Client: The target is large ribosomal subunit protein eL30 from a Candidatus Bathyarchaeota archaeon: MSTVEISRSILNAVRTGRVYIGSKSTLKSVMFRRVRLVILAENTPKDLADSISYYCKLAGIPIYIYKGSSIELGRVCGKPFPVSALGIRDPGDSNILELVSMELG

The starting nanobody, numbered sequentially, is: EVQLVESGGGLVQPGGSLRLSCAASGVTFSNNMMGWFRQAPGKGREFVATHSTFAGTERTNYADSVKGRFTISRDNAGNSVYLQMNSLRAEDTAVYYCLFRELVIYPDEPPKSYWGQGTQVTVSS

Here is the predicted structure of the unmutated complex.
Amino acid sequence: MSTVEISRSILNAVRTGRVYIGSKSTLKSVMFRRVRLVILAENTPKDLADSISYYCKLAGIPIYIYKGSSIELGRVCGKPFPVSALGIRDPGDSNILELVSMELG
Amino acid sequence: EVQLVESGGGLVQPGGSLRLSCAASGVTFSNNMMGWFRQAPGKGREFVATHSTFAGTERTNYADSVKGRFTISRDNAGNSVYLQMNSLRAEDTAVYYCLFRELVIYPDEPPKSYWGQGTQVTVSS
Repeated sequence: MSTVEISRSILNAVRTGRVYIGSKSTLKSVMFRRVRLVILAENTPKDLADSISYYCKLAGIPIYIYKGSSIELGRVCGKPFPVSALGIRDPGDSNILELVSMELG
Repeated sequence: EVQLVESGGGLVQPGGSLRLSCAASGVTFSNNMMGWFRQAPGKGREFVATHSTFAGTERTNYADSVKGRFTISRDNAGNSVYLQMNSLRAEDTAVYYCLFRELVIYPDEPPKSYWGQGTQVTVSS
């Protein structure tokens, strides 16, 4: 599955679904089990990635590592700032959950 | 420890039916793929059918050679997977292996795959 397809799907999820953007928002959403998928940038700081991963494991929430930096992921989300993490509660009209599942399977 | 117990294999005439079962223990019920691969004598192991659960979504896949004849299903708890095999043909003769594969990537943790011991299916007149 190409990075272009996943990137387009992430933007669609941001536009049409319910997505938590940013490390603090994402971590909180995982702790309260509000999200179905977390996406991390490749360069997400280790302490943050470990914290998010810990709570995701407890809640059974999968994590996908976006093949790009936080700057690229921010651009993908249509944001003028870097994004280290995002949490998808509702994919909206996007097929992001299917695309990630296919890449991991 | 993950354990997979397969059952339901046997000898059947062409056109007949069999139902394979695979019970998994020591697994989590979310974010995984279960399914069936088979290996005929003198051949490599080939994909038959999978059922995956990922982020609350279910997805099935079938090899072209079995579409319309085989149906994969899972129980409500997701710990067992079944393969209903109808209209069996001689070329379906193989050892059928159950697969459990994790569909998660965490930092520092590669996904794991587990295989059952296999159950023989023989289709012969």

Consultant: All structures and binding outcomes here are computational predictions, not laboratory measurements.

Client: What happens with N31D and F54E?

Consultant: The binder's N31 hydrogen-bonds to the target's G60 backbone and touches P62, while F54 nestles among target L37, P62, V100, S101 and L104. The variant ranks far lower, with no reliable placement. Burying a charge in that largely hydrophobic patch is probably costly, though either change could be responsible.

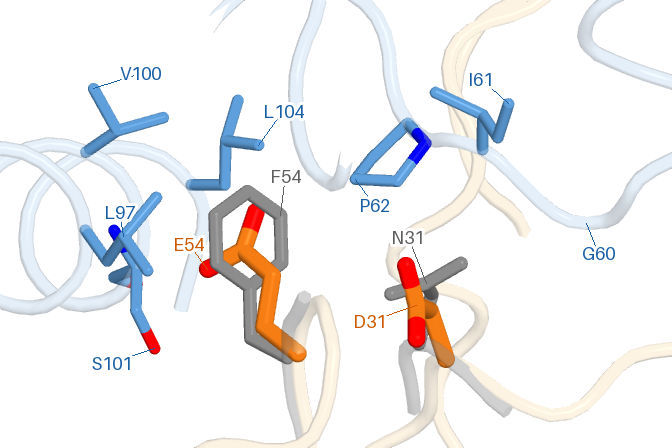
N31D and F54E near target G60, P62 and V100, with old side chains gray, new ones orange and target residues blue. Each close-up shows one of several predicted models, with close polar atoms joined by dashes; some don't hold up in repeat predictions, and the text doesn't count them.

Client: And T57Y?

Consultant: T57, in CDR2, grazes target R36 and L97. Predicted affinity is lower, so the starting design remains our template. The binding mode becomes uncertain; perhaps tyrosine is too bulky here.

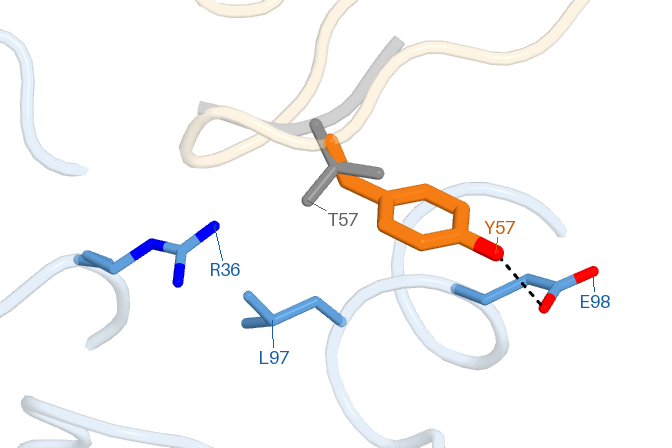
T57Y beside target R36, L97 and E98.

Client: What about A55P?

Consultant: A55 rests against target R36 and L97, and its backbone hydrogen-bonds to R36. This variant is inferior by the score and lacks a dependable pose. Proline may distort the backbone that makes that bond.

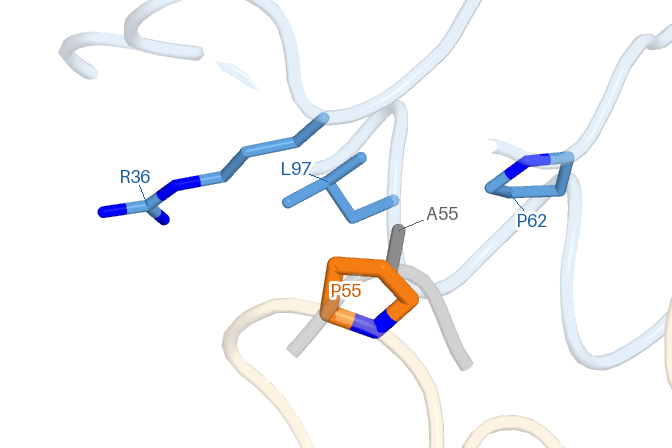
A55P with target R36, P62 and L97.

Client: How do T57D and I105V fare?

Consultant: T57 has only its glancing contacts, and I105, in CDR3, leans on target L104. The pair ranks higher and becomes the template. D57 forms a salt bridge with target R36, while V105 merely brushes target I63, I65 and L104. The charge pairing is a plausible cause, but neither change is tested alone.

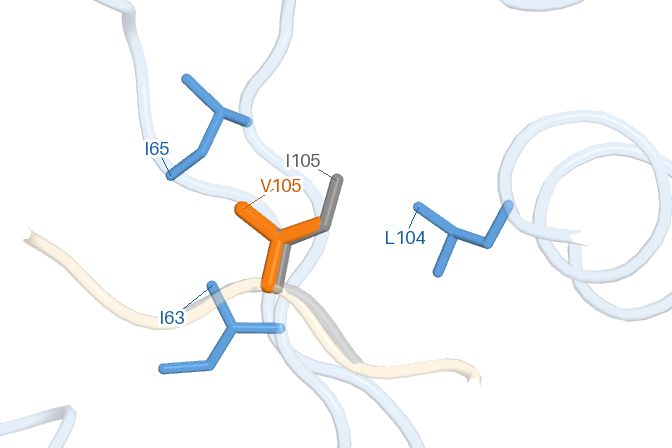
I105V among target I63, I65 and L104.

Client: What do F54M and R59H do?

Consultant: F54 now sits against target P62, L97, V100, S101 and L104, and R59 forms a salt bridge with target E98. A much weaker binder is expected, and no clear pose emerges. Losing the ring, the charge pair or both could explain it.

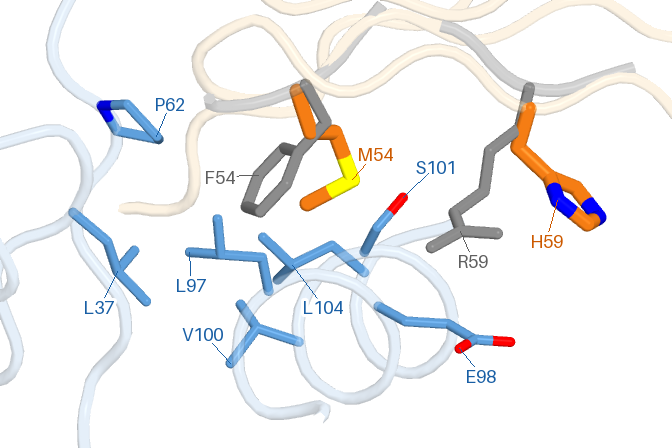
F54M and R59H near target P62, E98 and V100.

Client: And A55P on the current template?

Consultant: A55 still touches target L97 and hydrogen-bonds to R36. The variant ranks far lower and cannot be placed with confidence. Proline's rigid ring and missing amide hydrogen seem unsuitable in either background.

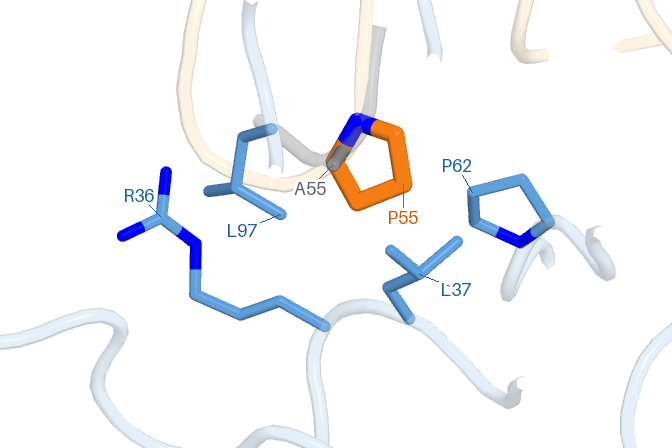
A55P beside target R36, L37 and L97.

Client: What about V105S?

Consultant: V105 only skims target I63, I65 and L104. Serine is superior by the score and is carried forward. It pairs backbone to backbone with target I63 and hydrogen-bonds to the I65 backbone. Binder Y106 gains contact with target S53, and P107 with target I65, although E109 loses its salt bridge to target K57. A small polar residue probably lets CDR3 settle along this strand.

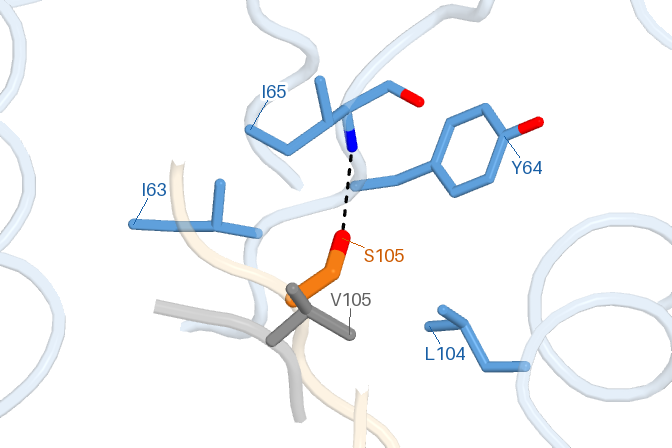
V105S alongside target I63, Y64 and I65.

Client: How about L103F with Y106L?

Consultant: L103 touches target L104, and Y106 lies against target S53, K57 and I63. By the model, binding is much less likely. The nanobody adopts a different pose, where F103 grazes target R36, A59, G60, I61 and L97, and L106 hardly reaches K57. Both original side chains may help hold the template's orientation.

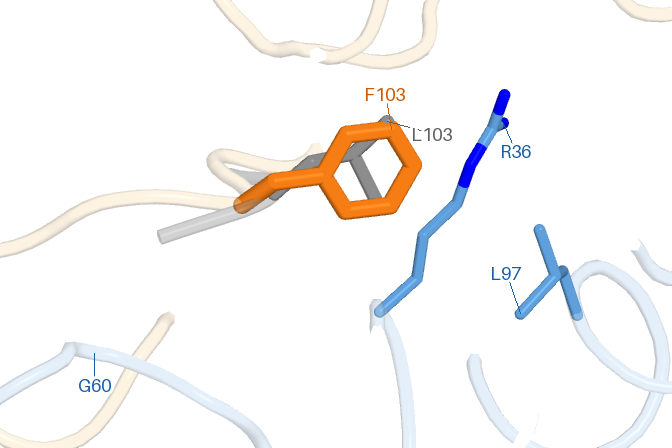
L103F with target R36, G60 and L97.

Client: And Y106L with S30Y?

Consultant: S30, in CDR1, brushes target G60, and Y106 has the same partners as before. Predicted affinity is far lower, with no trustworthy pose. The recurring Y106L is the natural suspect, though it is never isolated.

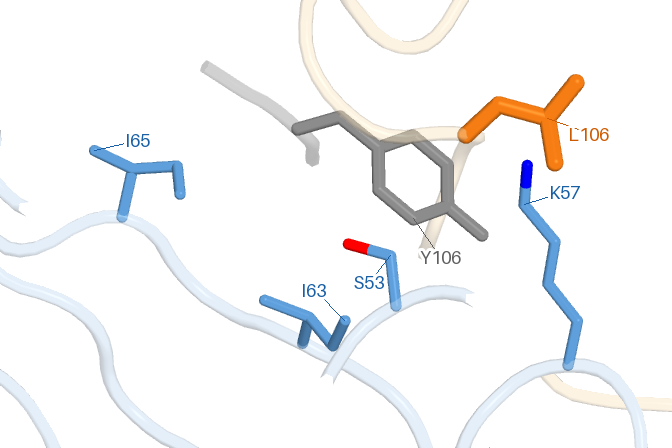
Y106L near target S53, K57 and I63.

Client: What comes of E102K and L103Y?

Consultant: Both original residues meet target L104, E102 only faintly. The variant is far inferior by the score. K102 finds no stable partner, and Y103 touches target L104 and G105. The pose shifts, separating binder M33, F54 and V104 from target G105, L97 and P62 respectively. The larger ring or the reversed charge may displace the loops.

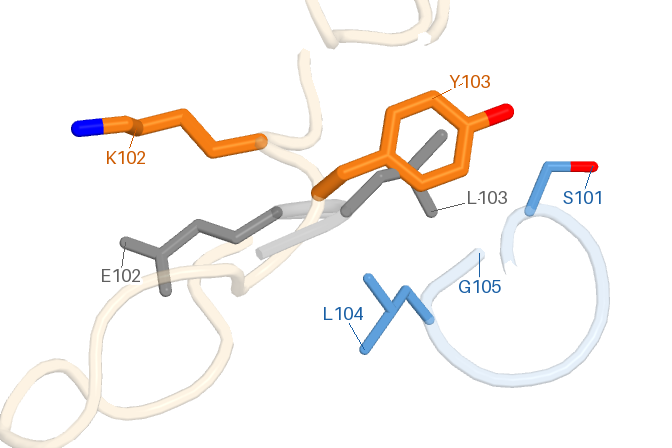
E102K and L103Y by target S101, L104 and G105.

Client: What about N31K and P111I?

Consultant: N31 holds the target's G60 backbone and touches P62; P111 just reaches target L104. Together the changes rank far lower, leaving the pose unresolved. Lysine may be too long to reproduce asparagine's hydrogen bond, or CDR3 may need proline's stiffness.

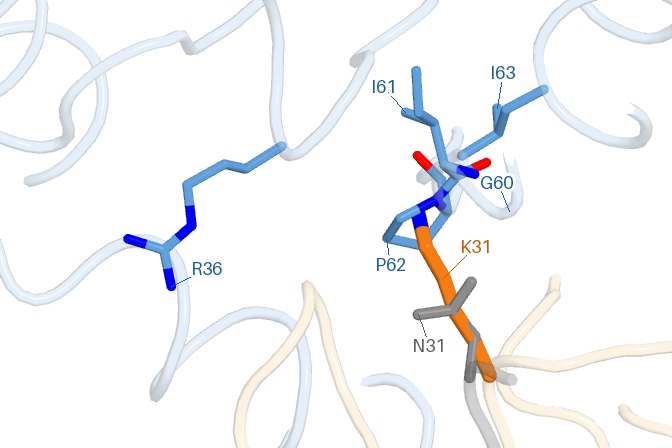
N31K near target G60, I61 and P62.

Client: And Y106F alone?

Consultant: Y106 spans target S53, K57 and I63. The variant is expected to be a much weaker binder, and its placement is uncertain. Only the hydroxyl is removed, so it apparently matters, although the template's contacts don't show why.

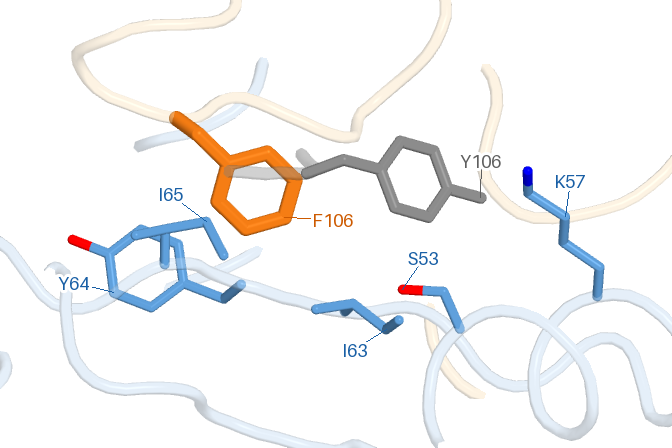
Y106F beside target S53, K57 and I63.

Client: How does L103I fare?

Consultant: L103 rests on target L104. Predicted affinity is far lower. Isoleucine touches target L104 and G105, and the binder's E109 salt bridge returns. However, binder R101 loses its hydrogen bond to the target's L104 backbone, while M33 and R59 lose packing against target G105 and E98. Branching nearer the backbone may disturb these neighbours.

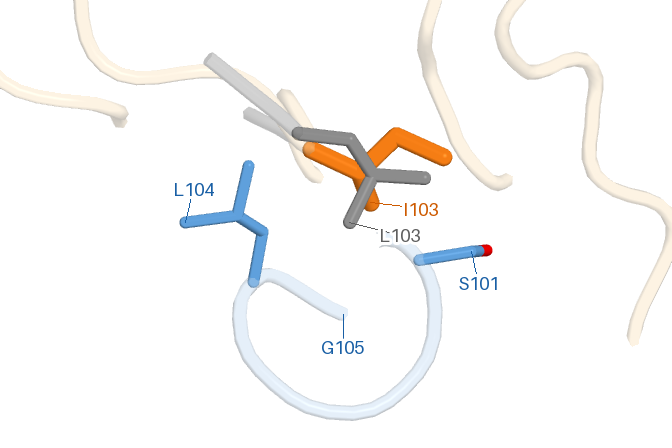
L103I with target S101, L104 and G105.

Client: What about F54M with V104L?

Consultant: F54 occupies its hydrophobic patch, and binder V104 contacts target P62 and I63. This pair ranks far lower, without a convincing pose. Methionine may replace the flat ring poorly, and leucine may crowd the strand.

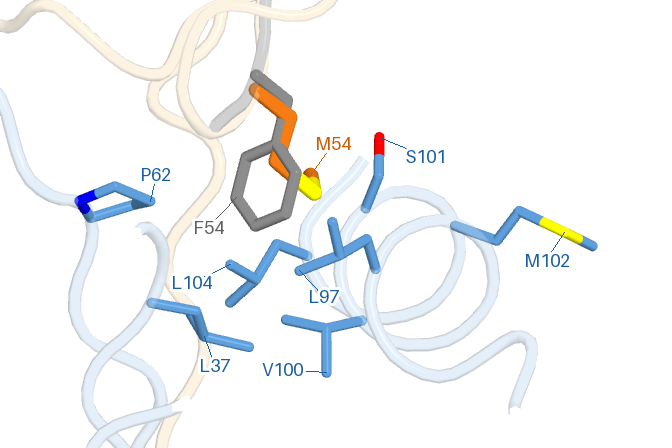
F54M among target P62, L97, V100 and L104.

Client: And S105K with P107M?

Consultant: S105 hydrogen-bonds to the backbones of target I63 and I65, and P107 touches I65. The model makes binding much less likely. K105 loses both bonds, and M107 lies on target A49 and S53. Binder Y106 gains contacts with target C56 and I61, but M33, R101 and L103 lose theirs at the target's C-terminus. Lysine plausibly cannot fit as close to the strand.

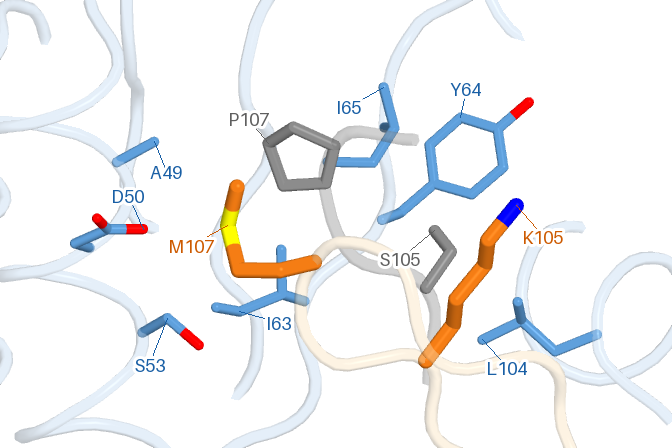
S105K and P107M near target A49, S53, I63 and I65.

Client: What do F29T and V104T do?

Consultant: F29 has no lasting target contact, while V104 sits against target P62 and I63. Predicted affinity is higher, and both changes enter the template. T29 still has no stable partner. T104 keeps P62 and hydrogen-bonds to the I63 backbone, and binder P107 gains target A49. Threonine probably helps by adding a hydroxyl to valine's shape, though F29T could contribute indirectly.

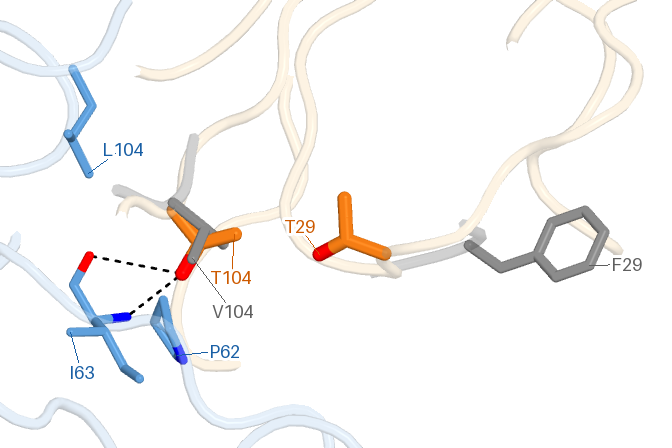
F29T and V104T, with target P62, I63 and L104.

Client: How about F54L and R59N?

Consultant: F54 covers its usual patch, and R59 lies against target E98. The result is far inferior by the score. L54 keeps most of the patch but misses target L104. Binder N59 and S52 hydrogen-bond to target S101 and binder M33 gains packing, yet A55 and L103 lose target L97 and L104. The additions apparently cannot offset the lost hydrophobic contacts.

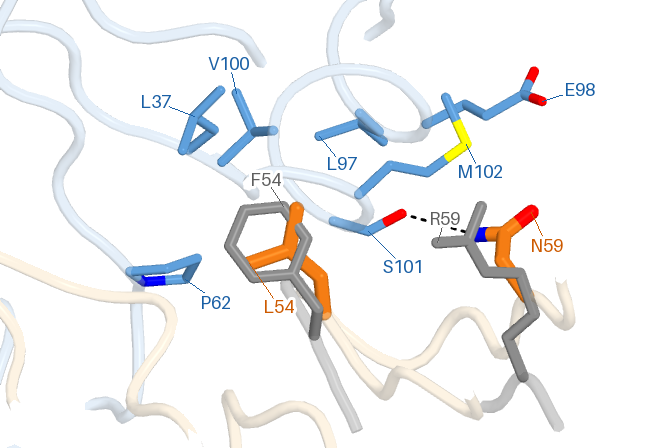
F54L and R59N beside target P62, L97, E98 and S101.

Client: And Y106H with P107S?

Consultant: Y106 meets target S53, K57 and I63, and P107 meets target A49 and I65. A far weaker binder is expected, with no settled pose. The more polar pair may sacrifice both packing and loop rigidity.

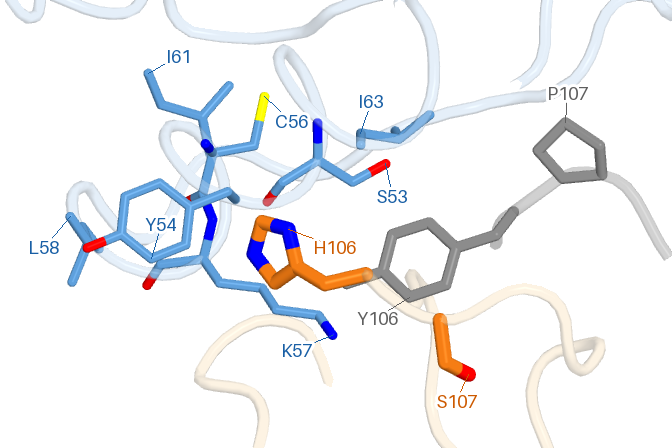
Y106H and P107S near target S53, K57 and I63.

Client: What happens with M33Y and S105V?

Consultant: M33 touches target G105, and binder S105 now bonds only to target I63, through their backbones. The variant ranks far lower. Both interactions survive, V105 adds packing against target I65, and binder R101 gains a hydrogen bond to target G105, so the contacts don't explain this result.

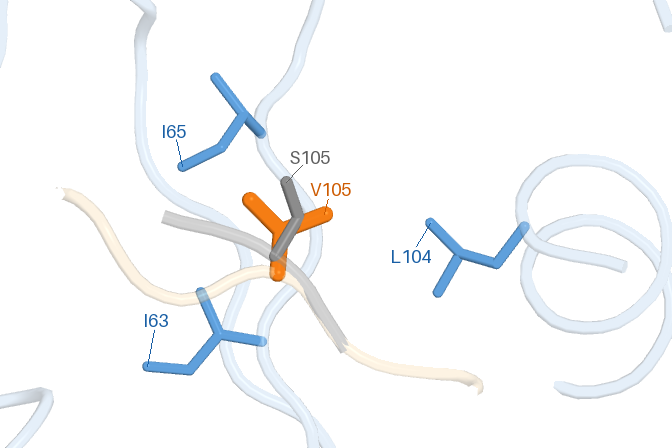
S105V alongside target I63, I65 and L104.

Client: Which design is best overall?

Consultant: The template carrying F29T, T57D, V104T and I105S ranks far higher than the start and has a confidently predicted interface: EVQLVESGGGLVQPGGSLRLSCAASGVTTSNNMMGWFRQAPGKGREFVATHSTFAGDERTNYADSVKGRFTISRDNAGNSVYLQMNSLRAEDTAVYYCLFRELTSYPDEPPKSYWGQGTQVTVSS

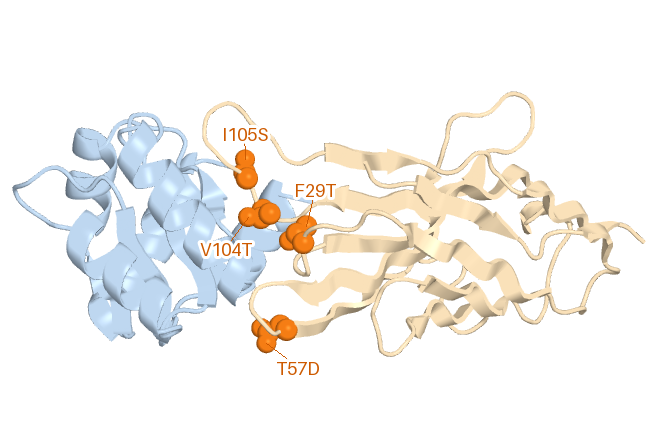
The final complex, with the target pale blue, the binder pale orange and side chains that differ from the start as orange spheres.

Client: What does this target want from a binder?

Consultant: The predictions favor two aromatic anchors: F54 in the patch around target P62, L97, V100 and L104, and Y106, hydroxyl included, against target S53, K57 and I63. They also favor small polar residues at binder positions 104 and 105, hydrogen-bonding to the target strand at I63, and an acidic D57 facing target R36.

In support, they favor keeping N31 at target G60, A55 at target R36, L103 on target L104, and P107 against target A49 and I65. They disfavor proline at binder position 55, tyrosine at 57, and even conservative swaps at 103 and 106. Replacing F54 or putting a charge at binder position 31 or 105 also looks unfavorable, though that evidence, like the case for D57, T104 and P107, comes only from paired changes.